Designing a minibinder for a Streptomyces DUF6879 protein

The target is a DUF6879 domain-containing protein from Streptomyces.

Target sequence: MREHDSWKLERNQDFDESGNPGYDAFRRGEWDEALSFAKAQEPALREAAARNRERGTVMRRVRIVEEPLSPYVQWELHFLRVRARSGSPVRVLTSDQVGRSESDGPLPELVSLGGQVLYHILYSDAGIAEGAVRFVDPPLIREWERFIAALFDAGEELDSYMERYAAHLPPPTA

Starting minibinder: MTGFDLLLSRISEFSGDPKLRRKAFRELKKLMRSVRSEKEAKKEYRELIKKFPELDAKVIPAKEAFEEAKKIIES

The predicted pose of the binder on its target:
Amino acid sequence: MREHDSWKLERNQDFDESGNPGYDAFRRGEWDEALSFAKAQEPALREAAARNRERGTVMRRVRIVEEPLSPYVQWELHFLRVRARSGSPVRVLTSDQVGRSESDGPLPELVSLGGQVLYHILYSDAGIAEGAVRFVDPPLIREWERFIAALFDAGEELDSYMERYAAHLPPPTA
Amino acid sequence: MTGFDLLLSRISEFSGDPKLRRKAFRELKKLMRSVRSEKEAKKEYRELIKKFPELDAKVIPAKEAFEEAKKIIES
Repeated sequence: MREHDSWKLERNQDFDESGNPGYDAFRRGEWDEALSFAKAQEPALREAAARNRERGTVMRRVRIVEEPLSPYVQWELHFLRVRARSGSPVRVLTSDQVGRSESDGPLPELVSLGGQVLYHILYSDAGIAEGAVRFVDPPLIREWERFIAALFDAGEELDSYMERYAAHLPPPTA
Repeated sequence: MTGFDLLLSRISEFSGDPKLRRKAFRELKKLMRSVRSEKEAKKEYRELIKKFPELDAKVIPAKEAFEEAKKIIES
């Protein structure tokens, strides 16, 4: 049986990840500690990606960023680079690049898992997940997967984006 | 041109009646961009699903979605 890839569309420029040690270190202004936590996730991320590939599937993420980068996104991209280097691809698009898709408002936060389910995750203004809308209709899921895949194909590989720009920024001010 | 314009060109796979499919998807897109809470989503998606039952959508708590997603990823 063929496995089916999973997709994440991530648009918000800030999330409240209180309780995540790497996030908490970032919020305290402990930049080296925050980066150290991101690097420490590499073994678990490699193992998860290997399990996915054994099942014939890959998790792919489109990260939409606004420039100049918010403090949260500047921190998050370091963690996402570890994820991308560990076998779960991440590609970046700027808000300008998706502007035509955002004429009616910002793109939604979406997670599609193995073609089985699509979640629209609902976030408060404070960046806390307050609910989700779950879709299981295969044609609907496929249309959203095609949309996210098209963004992914147009996106820049995260490692490239980091090397030319984001990794060279000074530590963010919390 | 990618993004939502490309998505609209593919909506024929969504339901049997092309005009109904386009309308359903257009209304869905508006809601996905405007609702911000479980309470608001329950109200707005209930009305949408009455019009377009083929969407087969369900509003759930965030914790339930996370737990379900984890099981799917690990299966």

Every structure and every verdict on binding here comes from computation, not from experiment.

What does Arg36Leu + Tyr45Lys do to the starting design? The pair underperforms in silico by a wide margin. In the binder, loop residue Arg36 only grazes the target's Asp125, while Tyr45 in helix 3 rests on the target's Val133 and Phe135. The variant cannot be placed reliably. Putting a charge where a ring meets greasy side chains is a plausible cause, though the changes are not separated. The starting design remains the incumbent, the best so far.

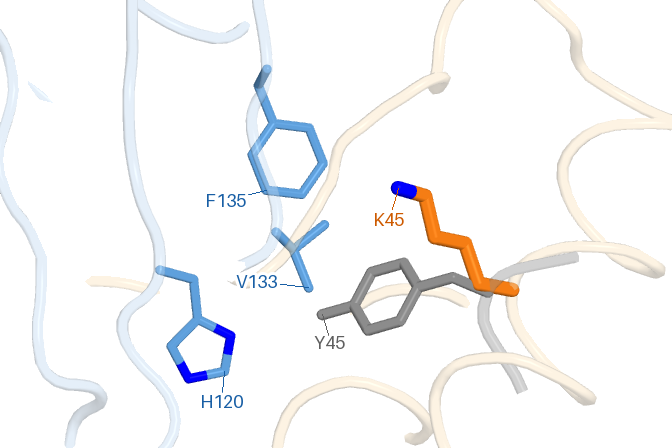
Tyr45Lys is laid onto the earlier pose near His120, Val133 and Phe135, with the old side chain gray, the new one orange and target residues blue. The close-ups each come from a single predicted structure, whose polar contacts are dashed; the discussion ignores those that don't recur across predictions.

How does Ile72Met fare in helix 4? It gives a predicted loss. Ile72 sits against the target's Leu113 and Val117; methionine keeps both and also reaches Met1 and Gln116. Elsewhere, binder Arg33 gains a hydrogen bond to the target's Gly105 backbone. Added contacts do not explain a loss, but the stiffer, branched isoleucine may suit this patch better.

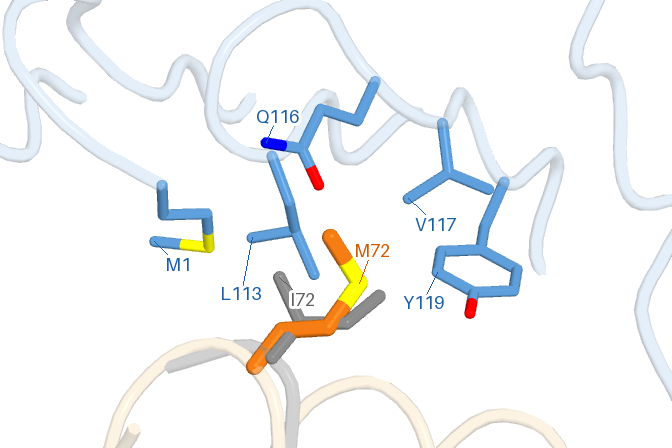
Ile72Met is shown with target residues Met1, Leu113, Gln116, Val117 and Tyr119.

What comes of Glu13Gln + Ile60Thr? The predicted loss is large. Binder position 13, in helix 1, has no lasting contact either way. Ile60, in the binder's strand, shares a backbone hydrogen bond with the target's Ala132 and leans on Ala132 and Arg134. Threonine keeps the bond but loses the packing, the pose moves, and binder Ile73 loses its backbone hydrogen bond to the target's Arg55. The smaller, polar threonine is the likelier cause, though it is not tested alone.

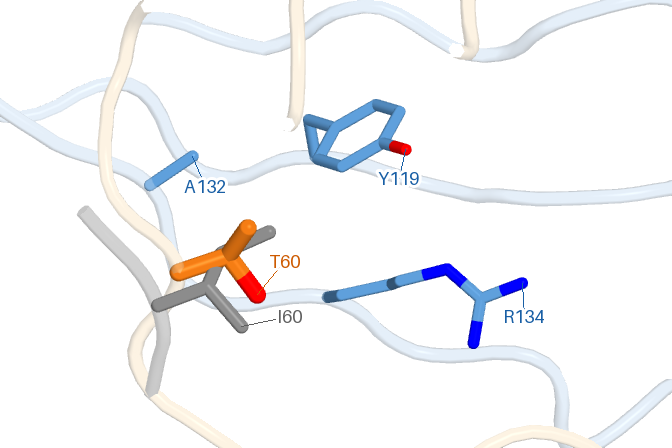
Ile60Thr is shown with target residues Tyr119, Ala132 and Arg134.

What happens with Glu68Asp in helix 4? It underperforms in silico. Glu68 touches and hydrogen-bonds to the target's Tyr119 while forming a salt bridge with Arg134. Aspartate keeps only the salt bridge, and binder Ala62 loses contact with the target's Gly131. Glutamate's extra carbon apparently supplies the reach to serve both partners.

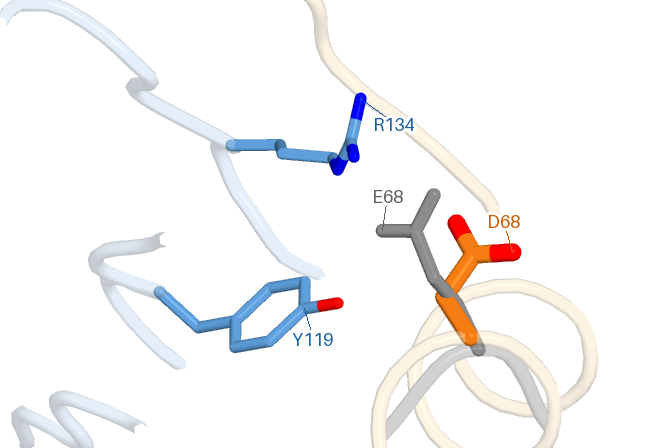
Glu68Asp is shown with target residues Tyr119 and Arg134.

Where does Ala57Trp, in the loop before the binder's strand, leave the design? It brings a predicted loss. Alanine and tryptophan both touch the target's Phe135, so the much larger side chain finds no new partner. The ring may be too bulky here, although the contacts alone do not show why.

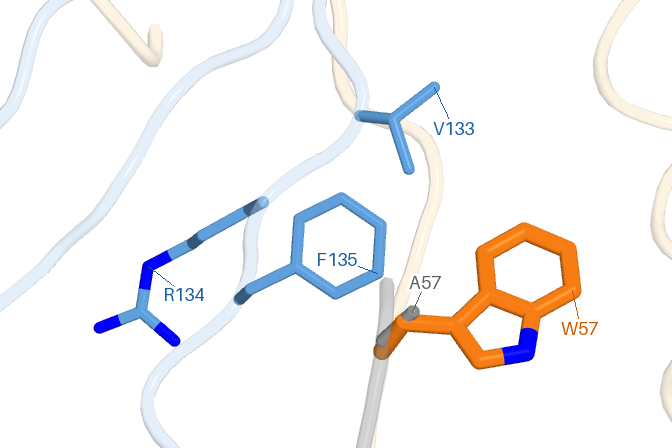
Ala57Trp is shown with target residues Val133, Arg134 and Phe135.

How does Gly3Ile + Tyr45Leu compare with the incumbent? It underperforms in silico. Gly3, in helix 1, just brushes the target's Phe147, and isoleucine there finds no lasting partner. Leu45 gives up the tyrosine's contacts with the target's Val133 and Phe135. Leucine is hydrophobic but perhaps too short to span the gap, though either change could contribute.

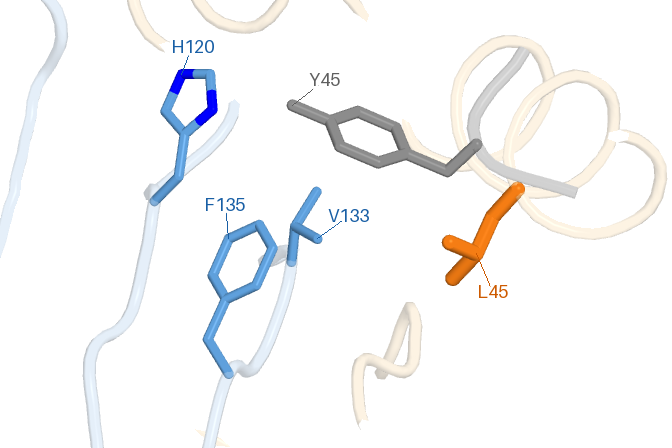
Tyr45Leu is shown with target residues His120, Val133 and Phe135.

And Tyr45Leu by itself? This step produces a large predicted loss. Leucine only skims the target's Val133 and no longer meets Phe135; the pose shifts, and binder Met32 comes to touch Phe135. This isolates the tyrosine's value and suggests that its long, flat ring matters beyond being greasy. The contacts do not explain why the loss is milder alongside Gly3Ile.

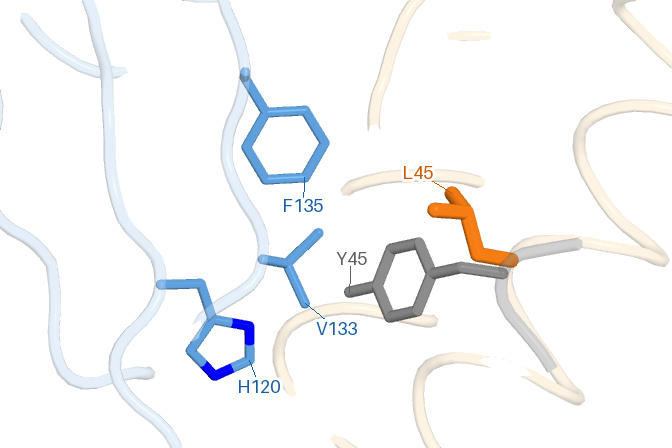
The single change Tyr45Leu is shown with target residues His120, Val133 and Phe135.

What is the effect of the loop change Leu55Ala? The variant underperforms badly in silico. Leu55 makes only glancing contact with the target's Phe135 and Asp137, yet with alanine no dependable pose emerges. So little contact cannot readily explain this. Leucine may instead support the binder's own fold, holding the loop and adjoining strand in place.

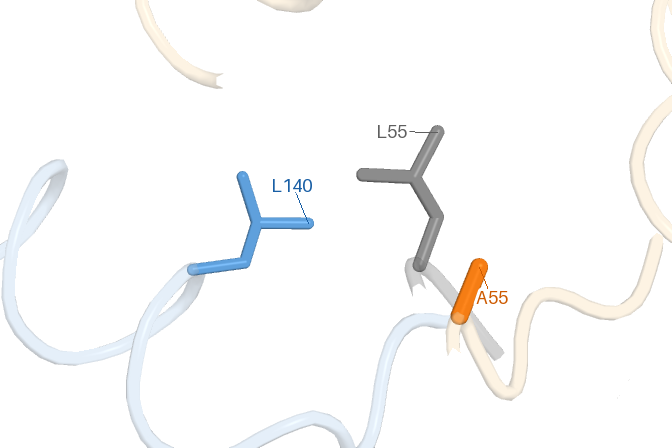
Leu55Ala is shown with target residue Leu140.

What follows from Leu28Asp + Met32Asp in helix 2? The prediction is essentially unchanged, and the incumbent stays. Leu28 lies against the target's Phe135 and Leu140, and Met32 against Pro108, His120 and Trp144. Neither aspartate holds a contact with this largely nonpolar surface. The binder settles differently, bringing its Leu6 onto the target's Trp144 and its Arg10 onto Leu140. Those contacts may compensate, so the tie does not show that acids suit the patch.

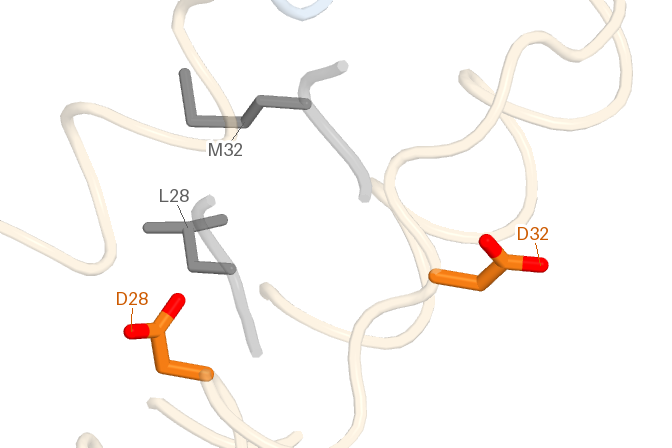
Met32Asp and Leu28Asp are shown with the old binder laid onto the new pose, with no target residue close enough to be drawn.

What does Ala62Phe do in helix 4? It comes out about level in silico and is not kept. Alanine touches the target's Ala129, Glu130 and Gly131. Phenylalanine retains these, reaches Ile121, and adds a backbone hydrogen bond with Glu130. There seems to be room for a large side chain, but the extra contact brings no clear benefit.

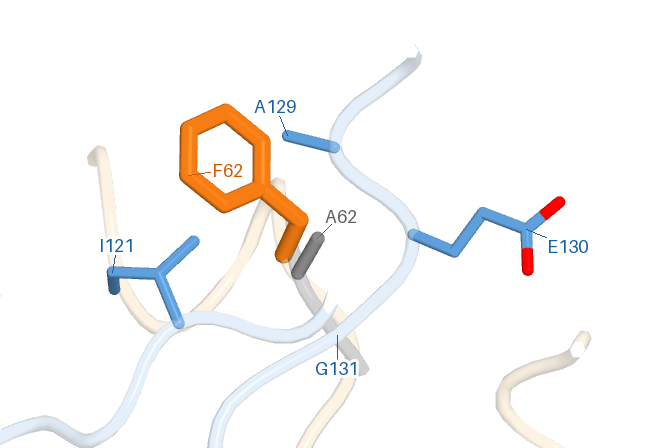
Ala62Phe is shown with target residues Ile121, Ala129, Glu130 and Gly131.

How does Arg10Ser + Glu68Lys turn out? A large predicted loss follows. Arg10 in helix 1 lies against the target's Glu143, and Glu68 engages the target's Tyr119 and Arg134; the variant has no trustworthy placement. Lysine would put a positive charge beside Arg134, in place of a salt bridge. That fits the sensitivity seen with Glu68Asp, but losing Arg10 may also matter.

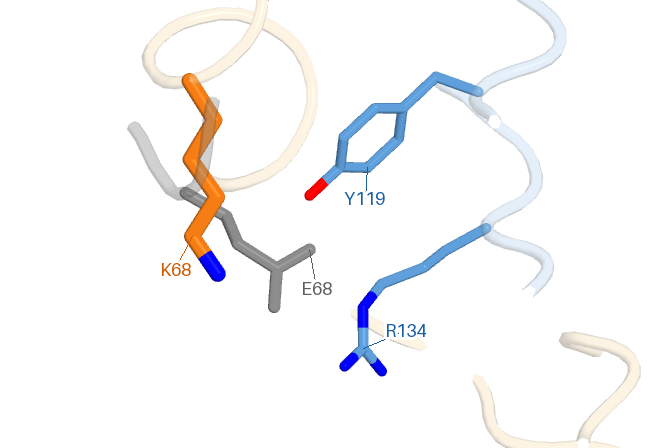
Glu68Lys is shown with target residues Tyr119 and Arg134.

What about two loop changes, Leu55Tyr + Ala57Tyr? Together they underperform in silico. Tyr55 loses leucine's faint contacts with the target's Phe135 and Asp137, while Tyr57 keeps Phe135 and adds Val133. Binder Phe25 and Lys29 gain contacts with the target's Glu143 and Trp144 respectively, but binder Ile60 comes away from Arg134. Bulky rings may unsettle the neighboring strand, though neither change can be singled out.

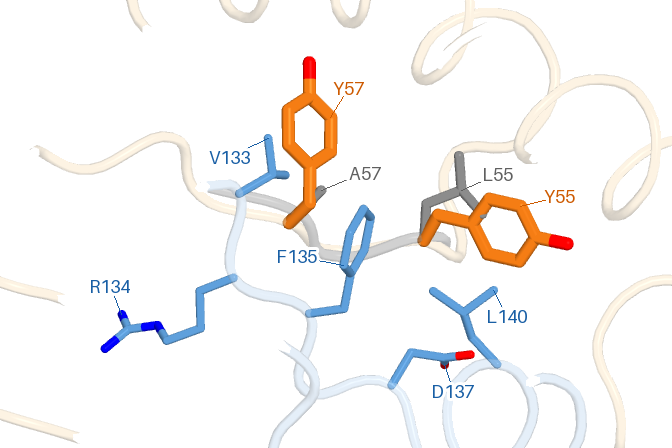
Ala57Tyr and Leu55Tyr are shown with target residues Val133, Arg134, Phe135, Asp137 and Leu140.

What does Phe25Met + Glu38Leu deliver? It outperforms in silico and becomes the incumbent, carrying both changes forward. Met25 in helix 2 touches the target's Leu140, as phenylalanine did. In helix 3, Leu38 stays against the target's Glu130 and adds a hydrogen bond to it through the backbone. Binder Arg36 gains a backbone hydrogen bond with the target's Tyr123, while binder Ala62 loses Ala129 and Gly131. Removing an acid beside Glu130 plausibly relieves repulsion, but the credit belongs to the pair.

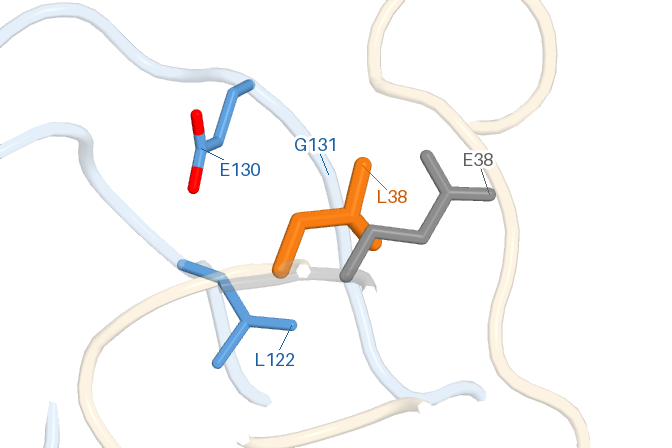
Glu38Leu is shown with target residues Leu122, Glu130 and Gly131.

How does Met32Ile fare on this new incumbent? The result is a predicted loss. Both side chains touch the target's His120, Phe135 and Trp144, but binder Ala41 loses contact with the target's Leu122. In this pose, flexible methionine may fit among the rings better than branched isoleucine, which could nudge the neighboring helix.

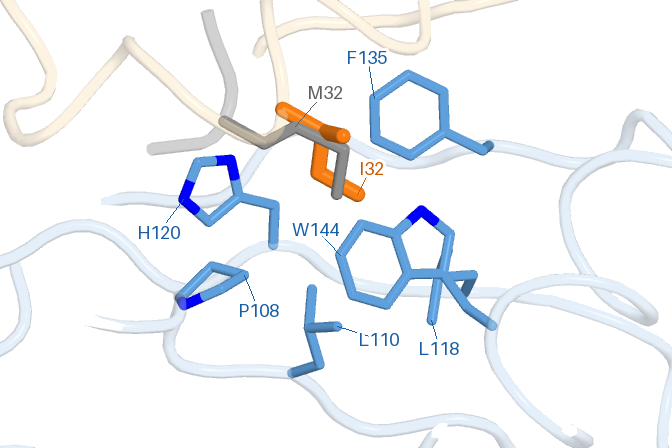
Met32Ile is shown with nearby target residues including His120, Phe135 and Trp144.

What results from Leu28Phe + Ala62Asp? The pair underperforms heavily in silico. In the incumbent, Leu28 meets the target's Phe135 and Leu140, and Ala62 touches the target's Glu130 and shares a backbone hydrogen bond with it. The variant cannot be positioned with any certainty. Aspartate may repel Glu130, phenylalanine may crowd its site, or both.

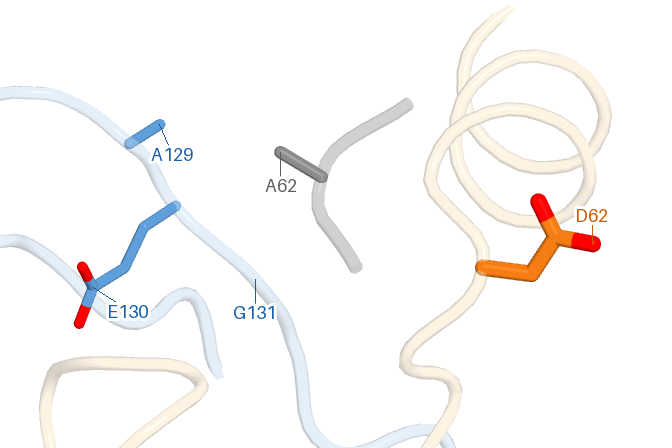
Ala62Asp is laid onto the earlier pose near target residues Ala129, Glu130 and Gly131.

How does Ala62Lys perform? It gives a predicted gain and joins the incumbent. Lysine keeps alanine's contact and backbone hydrogen bond with the target's Glu130 and also reaches Ala129, while binder Ala65 loses contact with the target's Tyr119. No salt bridge appears, but a positive charge near Glu130 may still help. That would fit the tie with uncharged phenylalanine and the loss in the pair containing aspartate.

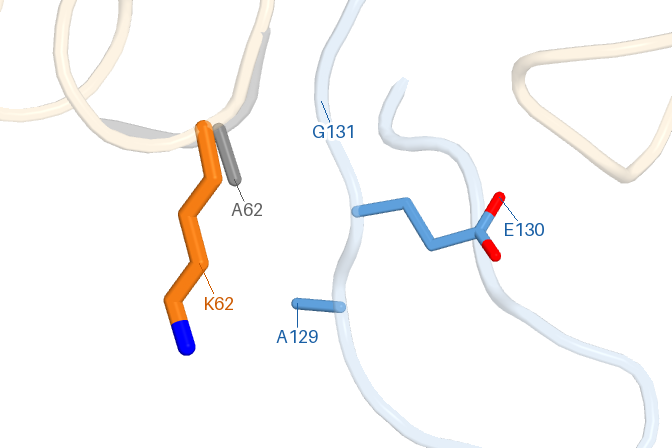
Ala62Lys is shown with target residues Ala129, Glu130 and Gly131.

What does Ala57Val do in the loop? It outperforms in silico by a wide margin and is kept. Valine touches the target's Phe135, just as alanine does. Elsewhere, binder Arg21, Met32 and Arg33 lose contact with the target's Pro139, His120 and Leu107 respectively, so the contacts do not account for the gain. Valine may fill the space more snugly than alanine without the bulk of tryptophan or tyrosine, and its branching may favor the extended backbone leading into the strand.

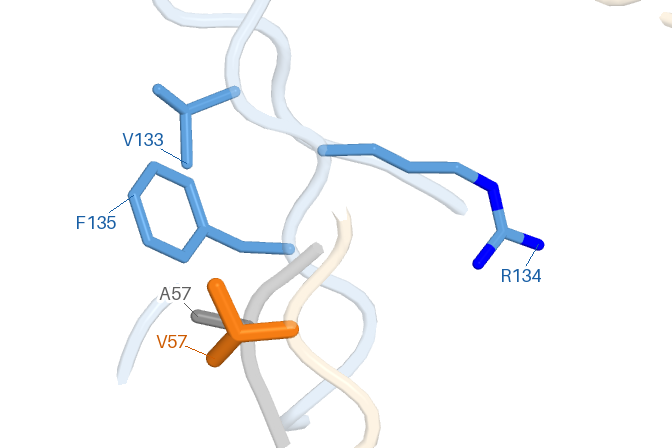
Ala57Val is shown with target residues Val133, Arg134 and Phe135.

The best design overall carries Phe25Met + Glu38Leu + Ala57Val + Ala62Lys. It far outperforms the start in silico, and its interface is predicted with confidence.

Final minibinder: MTGFDLLLSRISEFSGDPKLRRKAMRELKKLMRSVRSLKEAKKEYRELIKKFPELDVKVIPKKEAFEEAKKIIES

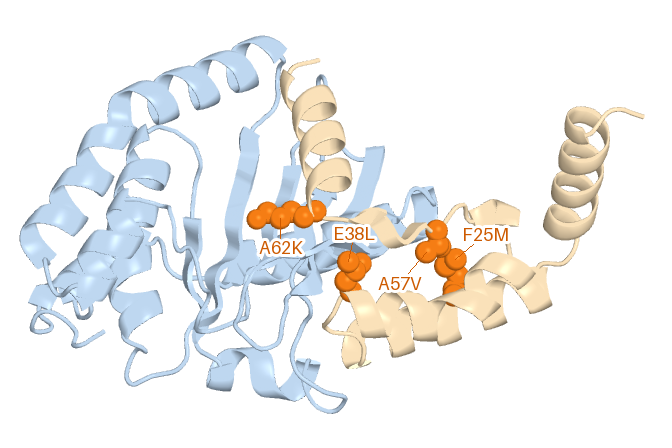
The final complex is shown with the target pale blue, the binder pale orange and the side chains that differ from the start as orange spheres.

What, then, does this target want from a binder? The predictions favor a short strand whose Lys58 and Ile60 pair through the backbone with the target's Arg134 and Ala132, with a hydrophobic side chain at 60. Around the target's Phe135 they favor an aromatic Tyr45, a compact Val57, Leu28 and a flexible Met32, which also meets the target's Trp144. Leu55 is worth keeping despite its slight contact.

In binder helix 4, the predictions favor a full-length Glu68 reaching the target's Tyr119 and Arg134, and a branched Ile72 against Leu113 and Val117. Near the target's Glu130, they favor lysine at binder position 62 and leucine at 38, the latter tested only with Met25.

They argue against large rings at binder position 57, shrinking the side chains at 45, 55 or 68, and isoleucine at 32. On evidence from paired changes only, they also discourage a polar residue at 60, an acid near the target's Glu130 and a base facing its Arg134. Additional contacts alone are a poor guide to predicted binding here.